Client: What is the target, and where is its site?

Consultant: It is a bacterial nicotinamidase. The site consists mostly of loops, with a few helical residues.

Client: The target sequence is: MGKDVKKALVIIDVQKDFCEGGVLPASDTFSLIEPLNDAINWCVKNDILCVFTRDWHPVNHASFIEFGGTWKPHCVQGSEGAEFAEGLFIPGHSLIIDIETDSNKLNTTYSAFENTNLESKLDRLGIKEIAAAGIATDYCVRATVLDALKYGFKCTVLTDMVRAIDVMEIDSIEALGEMEDTGAKLLTSEEWMNVS

The starting nanobody is: QVQLVETGGGSVQAGDSLTLSCAASERDFRRYDVGWYRQVPGKEREPVAALPWIGGIANYADSVEGRFTISRDNAKNTMYLRMSSLKPEDTAVYYCAAADPRITPGRFDYWGQGTQVTVSS

The predicted pose of the binder on its target:
């Protein structure tokens, strides 16, 4: 009965380079850490899997300007910028998913599902539902949630635990609307923990 | 669909300055990463300068650092490459490029037709 519905919390790209002071920062990222840790601790107490995704690029990644891309080098394998944010709690049983680890240039992605083993690992563990948190609402969170829905997962976006780039002020509003229109639920972390 | 049109190319002497312009058709151009590339016949296109929307800090190829400046005027949907202290090895076709980083990470999607810059000794 209880083993038929398993959930995971997917914490997306909460890395130093995407936080305030990093190379590609979202806004208001320091305020994310303590609420994330509270949600992560709650997940541990309730046997809910925590998945941490991270950009984990080689020094010659195709997205970098010197290699014909658009971005400054960031989240380079082994660099300080690729480290998870200071103070983020990473439980010992967590799944870590490395994104864009190859220098191959033609199929860059924001999604934690694309060219990773995330879908197959979640499927083998019998996980049917995910909650998404992290950085950035309008980029990696959006792409990961849309892919999860395409794979048939039930998805909840934790609206208090996502942070956006918002080049245009409306970008996060549009991203959340798209995820909801595609089938995601939008709940605060407190609401999600109460219904779980 | 973004259309990019370069202007301002021409022939100059070594030591001269030249400014290239790139007009974009997109009304929300400030959302885009922008850059300049150049190509010498028989060689691959190479990056010259890029100006990402996040951070606003320009990046330059080593060969042009300190001599070239990329900038943009979002009100006019136009970017510029100001080239000073030009050398004969700067002779190339110059292309402007743009990408919407929300759609495809790390690649330029739109390219201009190119403008010739020729630097004589």
């Amino acid at each position: 009965m209880g083993k038929d519905v398993k959930k995971a919390l997917v914490i997306i790209d909460v890395q130093k380079d995407f936080c305030e002071g990093g190379v590609l920062p979202a806004s208001d990222t320091f305020s994310l850490i303590e609420p994330l840790n509270d949600a992560i601790n709650w997940c541990v107490k309730n046997d809910i899997l925590c998945v941490f995704t991270r950009d984990w690029h080689p020094v010659n990644h195709a997205s970098f300007i010197e290699f014909g891309g658009t971005w400054k080098p960031h989240c380079v394998q082994g660099s300080e910028g690729a480290e998870f944010a200071e103070g983020l709690f990473i439980p010992g049983h967590s799944l870590i998913i490395d994104i864009e680890t190859d220098s191959n240039k033609l199929n860059t992605t924001y999604s934690a599902f694309e060219n990773t083993n995330l879908e197959s690992k979640l499927d083998r563990l019998g996980i049917k539902e995910i909650a998404a948190a992290g950085i950035a609402t309008d980029y990696c969170v959006r792409a990961t949630v849309l892919d999860a829905l395409k794979y048939g997962f039930k998805c909840t976006v934790l609206t208090d635990m996502v942070r956006a780039i918002d080049v245009m002020e409306i970008d996060s509003i549009e991203a959340l609307g798209e995820m909801e229109d595609t089938g995601a639920k939008l709940l605060t972390s407190e609401e999600w923990m109460n219904v779980s | 669909q973004v259309q990019l049109v370069e202007t301002g190319g021409g022939s100059v002497q070594a030591g001269d300055s030249l400014t290239l312009s790139c007009a974009a058709s997109e009304r929300d151009f400030r959302r885009y990463d922008v850059g300049w590339y150049r190509q010498v016949p028989g060689k691959e296109r190479e990056p010259v300068a890029a100006l990402p929307w996040i951070g606003g800090i320009a990046n330059y190829a080593d060969s042009v650092e300190g001599r070239f400046t990329i900038s943009r005027d979002n009100a006019k949907n136009t970017m510029y490459l100001r080239m000073s202290s030009l050398k004969p090895e700067d002779t190339a076709v110059y292309y402007c490029a743009a990408a919407d980083p929300r759609i495809t990470p790390g690649r330029f999607d739109y390219w201009g037709q190119g403008t010739q810059v020729t630097v004589s000794s």

Consultant: Numbering runs sequentially along each chain, without an antibody scheme, and all substitutions are in the nanobody. The structures and outcomes here are model predictions, plausible but unconfirmed by measurement.

Client: What does R102Y do?

Consultant: R102, in CDR3, rests against target Y139. The candidate is predicted to bind worse and has no reliable pose. Tyrosine removes a positive charge near acidic target residues, which may matter.

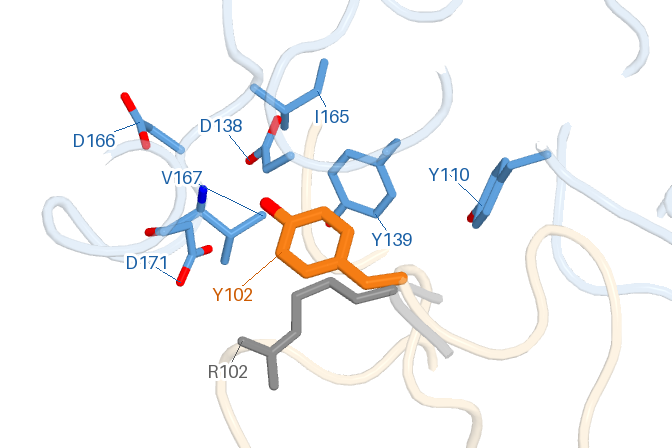
R102Y overlaid on the earlier pose near target Y139 and D171, with the old side chain gray, the new orange and target residues blue. Dashes in these pictures mark polar contacts in a single prediction; a bond that most other predictions lack is treated as absent in the text.

Client: And P105F+F108P?

Consultant: In CDR3, P105 lies against target T108, T109 and Y110, its backbone hydrogen-bonding to T108, while F108 contacts target T70. The modelled interface deteriorates. The pose is uncertain, but added bulk at 105 or a backbone constraint at 108 could disturb the loop.

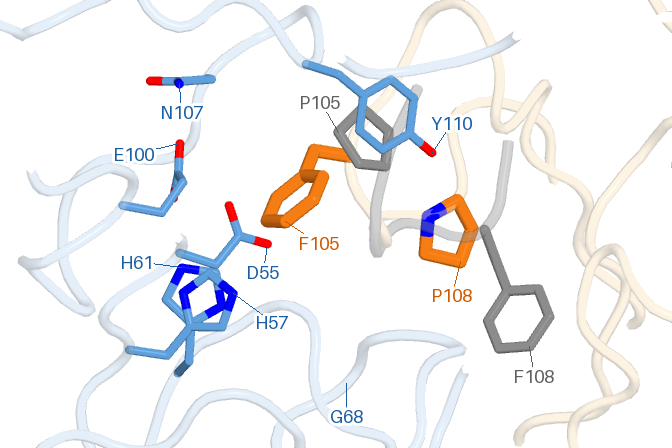
P105F+F108P near target H61, G68 and Y110.

Client: What about R102F+G106R?

Consultant: R102 contacts target Y139, and G106 grazes the target loop around T70. This candidate is predicted to bind more weakly. It finds no dependable placement, perhaps because 102 loses its charge or arginine crowds glycine's space.

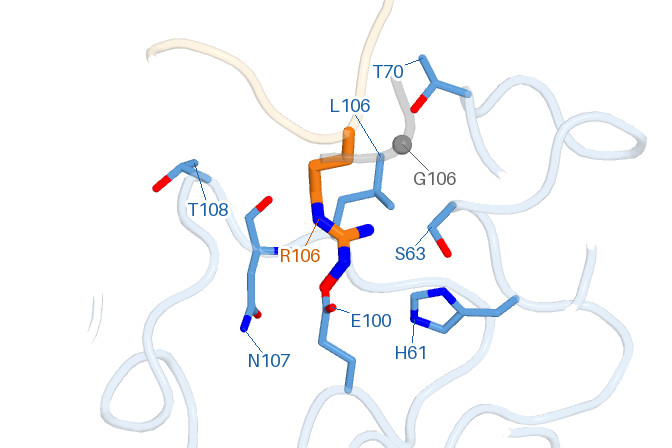
G106R near target S63, T70 and T108.

Client: How does P105L+F108Q fare?

Consultant: These replace the rings touching target T108 through Y110 and T70, respectively. Binding is predicted to be worse, with the pose unresolved. Leucine may be too large, or glutamine too polar.

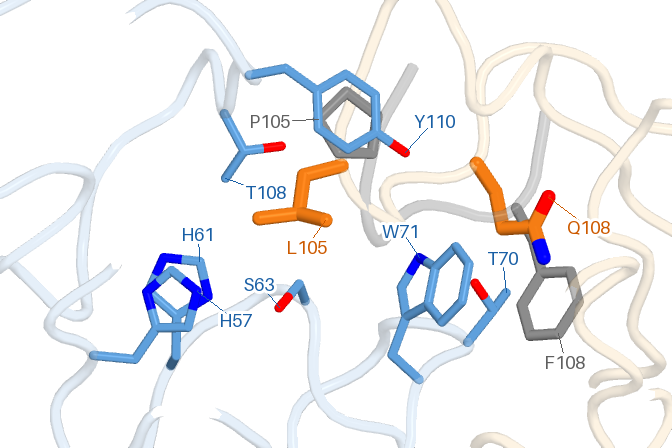
P105L+F108Q near target T70, W71 and Y110.

Client: And R31L+P101R?

Consultant: R31, in CDR1, touches target M168 and forms a salt bridge with D171. The backbone of P101 hydrogen-bonds to target Y110. The modelled interface deteriorates, leaving no trustworthy pose. Leucine cannot keep the salt bridge, though arginine's bulk could also be responsible.

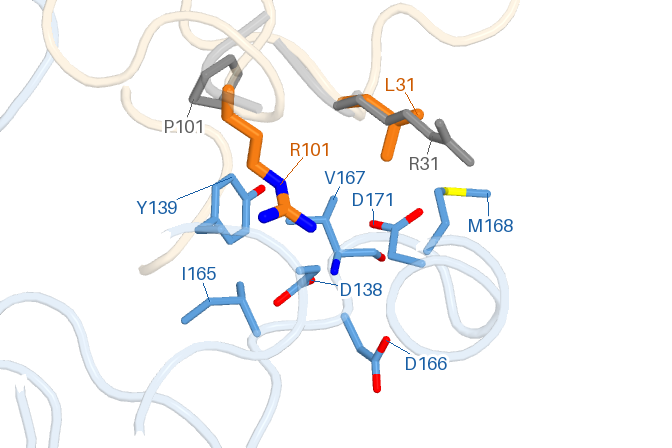
R31L+P101R overlaid on the earlier pose near target Y139, M168 and D171.

Client: What happens with R30E+N59S?

Consultant: R30 touches target M168, and N59, in CDR2, touches target I65 and K72. The candidate is predicted to bind better and becomes the best design so far. E30 keeps M168, S59 keeps only I65, and nanobody I54 loses target W71. These contacts do not explain the gain.

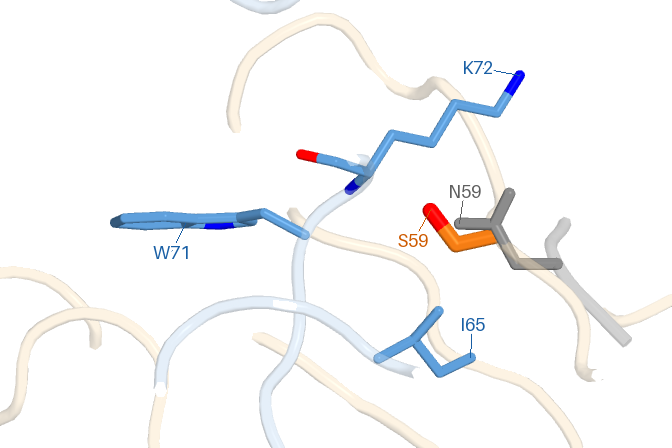
N59S near target I65, W71 and K72.

Client: And P52V+W53L on top of that?

Consultant: In CDR2, P52 sits against target W71 and W53 against target V167. The modelled interface improves, so both carry forward. V52 contacts target T70, which nanobody D33 releases, and L53 retains V167. A smaller hydrophobic group may suit that spot, but the two effects are entangled.

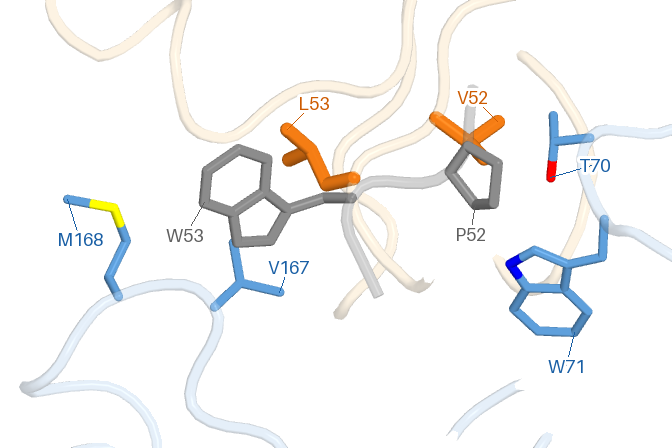
P52V+W53L near target T70, W71 and V167.

Client: What about F108L alone?

Consultant: F108 leans on target T70. The candidate is predicted to bind more tightly, making it the best design so far. Leucine holds that contact, while nanobody A50 gains packing against T70, and nanobody R107 against target T108. The smaller side chain probably lets its neighbours settle closer.

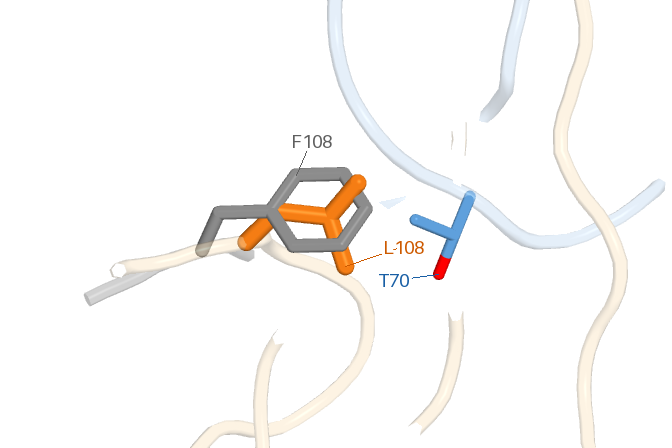
F108L beside target T70.

Client: Does the reversal E30R matter?

Consultant: E30 touches target M168. Predicted binding is about the same, so glutamate stays. Arginine makes the same contact, suggesting that charge matters little here.

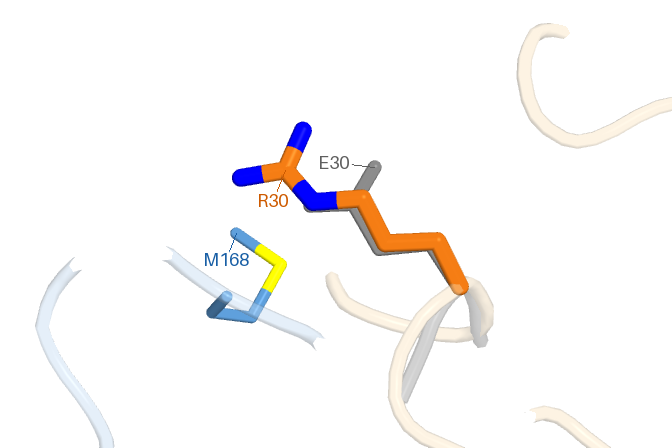
E30R beside target M168.

Client: And L53E+P101V?

Consultant: L53 contacts target V167, and P101 makes its backbone bond to target Y110. The candidate is predicted to bind far worse. Both contacts survive and V101 adds target W71 and Y139, but nanobody I54 loses target L24, and R107 loses its packing against target T108. A charge against nonpolar V167, or losing proline's rigidity, may outweigh the additions.

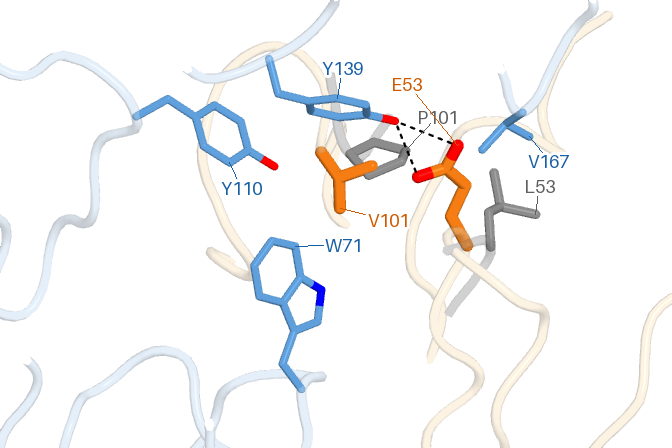
L53E+P101V near target W71, Y110, Y139 and V167.

Client: What does R31M+I54L do?

Consultant: R31 pairs with target D171, while I54 nestles among target L24, Y139 and I165. The modelled interface deteriorates sharply, and no convincing pose emerges. Methionine forfeits the salt bridge, and leucine's different branching may fit poorly.

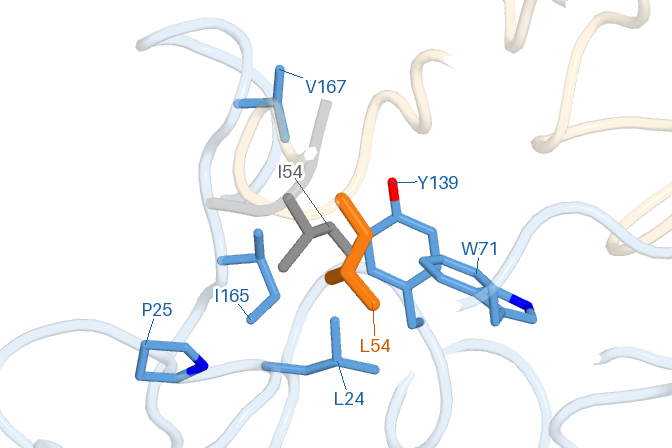
I54L near target L24, Y139 and I165.

Client: And E30I?

Consultant: E30 rests on target M168. Predicted binding hardly changes, and the substitution is dropped. Isoleucine makes no lasting target contact, so touching M168 from here appears dispensable.

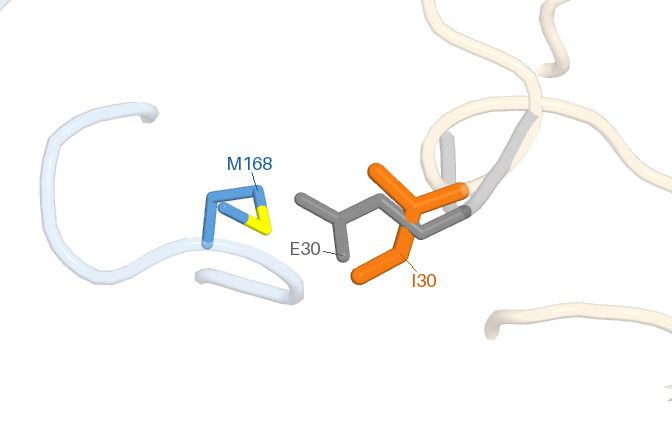
E30I near target M168.

Client: How about L53K+R102M?

Consultant: L53 touches target V167. In the best design so far, R102 contacts target Y139 and forms salt bridges with D171 and E174. The candidate is predicted to bind much more weakly and cannot be placed reliably. Methionine gives up those bridges and lysine brings charge to a nonpolar contact, so either could be costly.

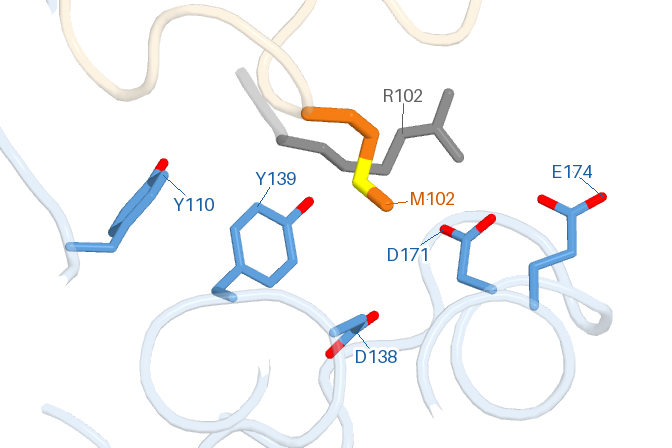
R102M overlaid on the earlier pose near target Y139, D171 and E174.

Client: And I57D?

Consultant: I57, in CDR2, lies against target K72. The modelled interface is about as good as before, so isoleucine stays. Aspartate forms a salt bridge with K72, which perhaps only offsets the lost packing and the cost of shedding water.

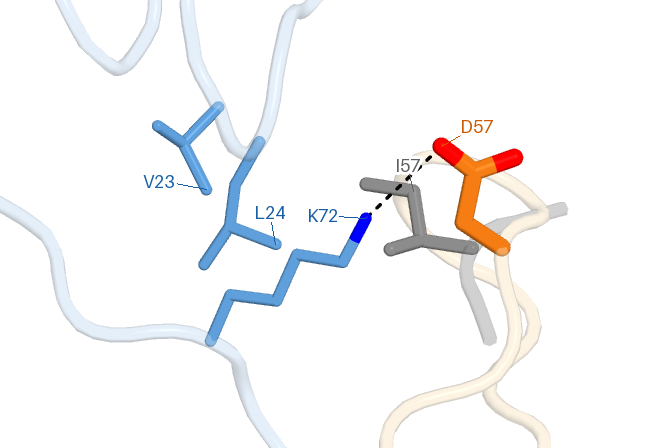
I57D near target V23, L24 and K72.

Client: What about S59N+P105A?

Consultant: S59 now touches target I65 and K72. P105 contacts target W71 and T108 through Y110. The candidate is predicted to bind better and becomes the best design so far. N59 hydrogen-bonds to the target's T70 backbone and keeps K72, which nanobody I57 loses. A105 preserves proline's contacts, including the backbone bond. The new hydrogen bond or a more relaxed CDR3 could explain the gain.

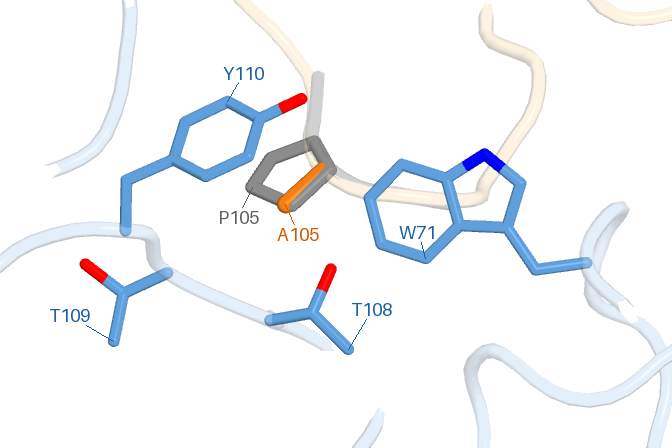
P105A near target W71, T108, T109 and Y110.

Client: And I54V+T104I?

Consultant: I54 sits among target L24, Y139 and I165, while T104 only brushes target Y110. Binding is predicted to be weaker. Both positions keep their partners and nanobody R107 gains a backbone contact with target N107, but A105 loses its bond to target T108 and its packing on T108 and T109. A shifted CDR3 may be the cost.

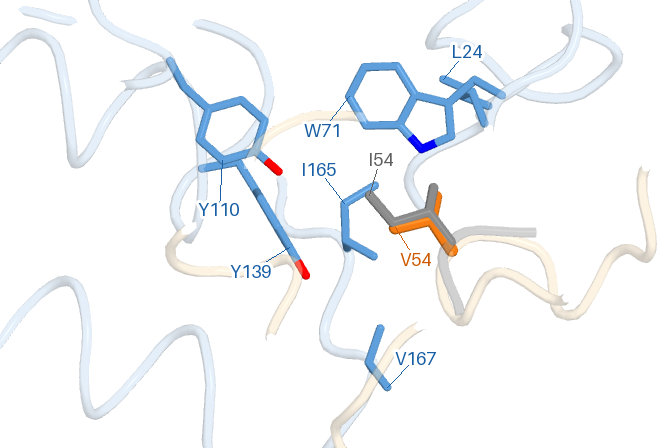
I54V near target L24, Y139 and I165.

Client: What does the reversal V52P do?

Consultant: V52 touches target T70 and W71. The modelled interface improves, and proline is kept. It holds the same partners, while nanobody R31 gains a salt bridge with target E174 and R107 engages target A62, although nanobody Y37 loses a bond to the target's G69 backbone. Proline may steady CDR2. This also hints that W53L drove the earlier paired gain, though the background has changed.

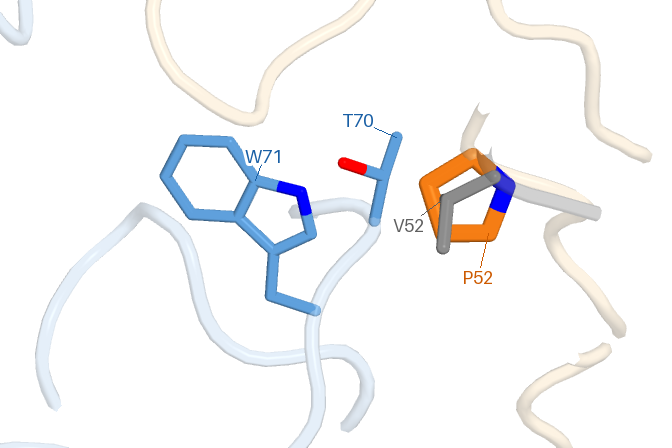
V52P beside target T70 and W71.

Client: And L53W+L108N?

Consultant: These leucines contact target V167 and T70, respectively. The candidate is predicted to bind far worse, with no credible pose. Tryptophan restores bulk and asparagine adds polarity where compact hydrophobic groups seem preferred.

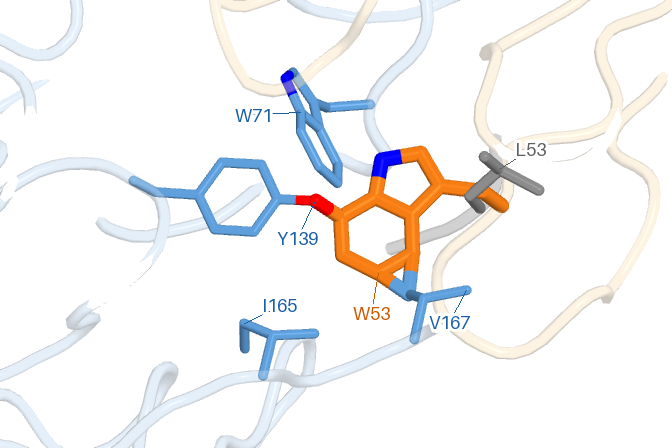
L53W near target W71, Y139 and V167.

Client: Which design is best overall?

Consultant: The one produced by V52P, which differs from the start by R30E+W53L+P105A+F108L. It is predicted to bind far better than the starting nanobody, with a confidently modelled interface.

Its sequence is: QVQLVETGGGSVQAGDSLTLSCAASERDFERYDVGWYRQVPGKEREPVAALPLIGGIANYADSVEGRFTISRDNAKNTMYLRMSSLKPEDTAVYYCAAADPRITAGRLDYWGQGTQVTVSS

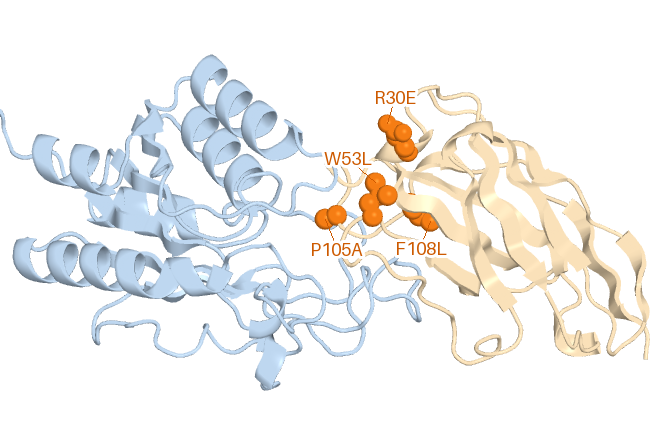
The final complex, with the target pale blue, the nanobody pale orange and side chains differing from the start as orange spheres.

Client: So what does this target want from a binder?

Consultant: The predictions favor compact hydrophobic side chains: leucine at 53 against target V167, isoleucine at 54 among target L24, Y139 and I165, and leucine at 108 against target T70. Proline suits 52, and N59 bonds to the target's T70 backbone. They favor arginine at 31, facing target D171 and E174, and at 102, against target Y139. CDR3 holds target T108 and Y110 through backbone bonds from A105 and P101, while nanobody G106 and R107 bond to the target loop from A62 to T70. Positions 30 and 57 appear tolerant.

The predictions discourage removing the arginine at 31 or 102, placing charge at 53, adding bulk at 105 or 106, and making 108 polar. Most of those warnings come from paired substitutions, so individual blame remains uncertain.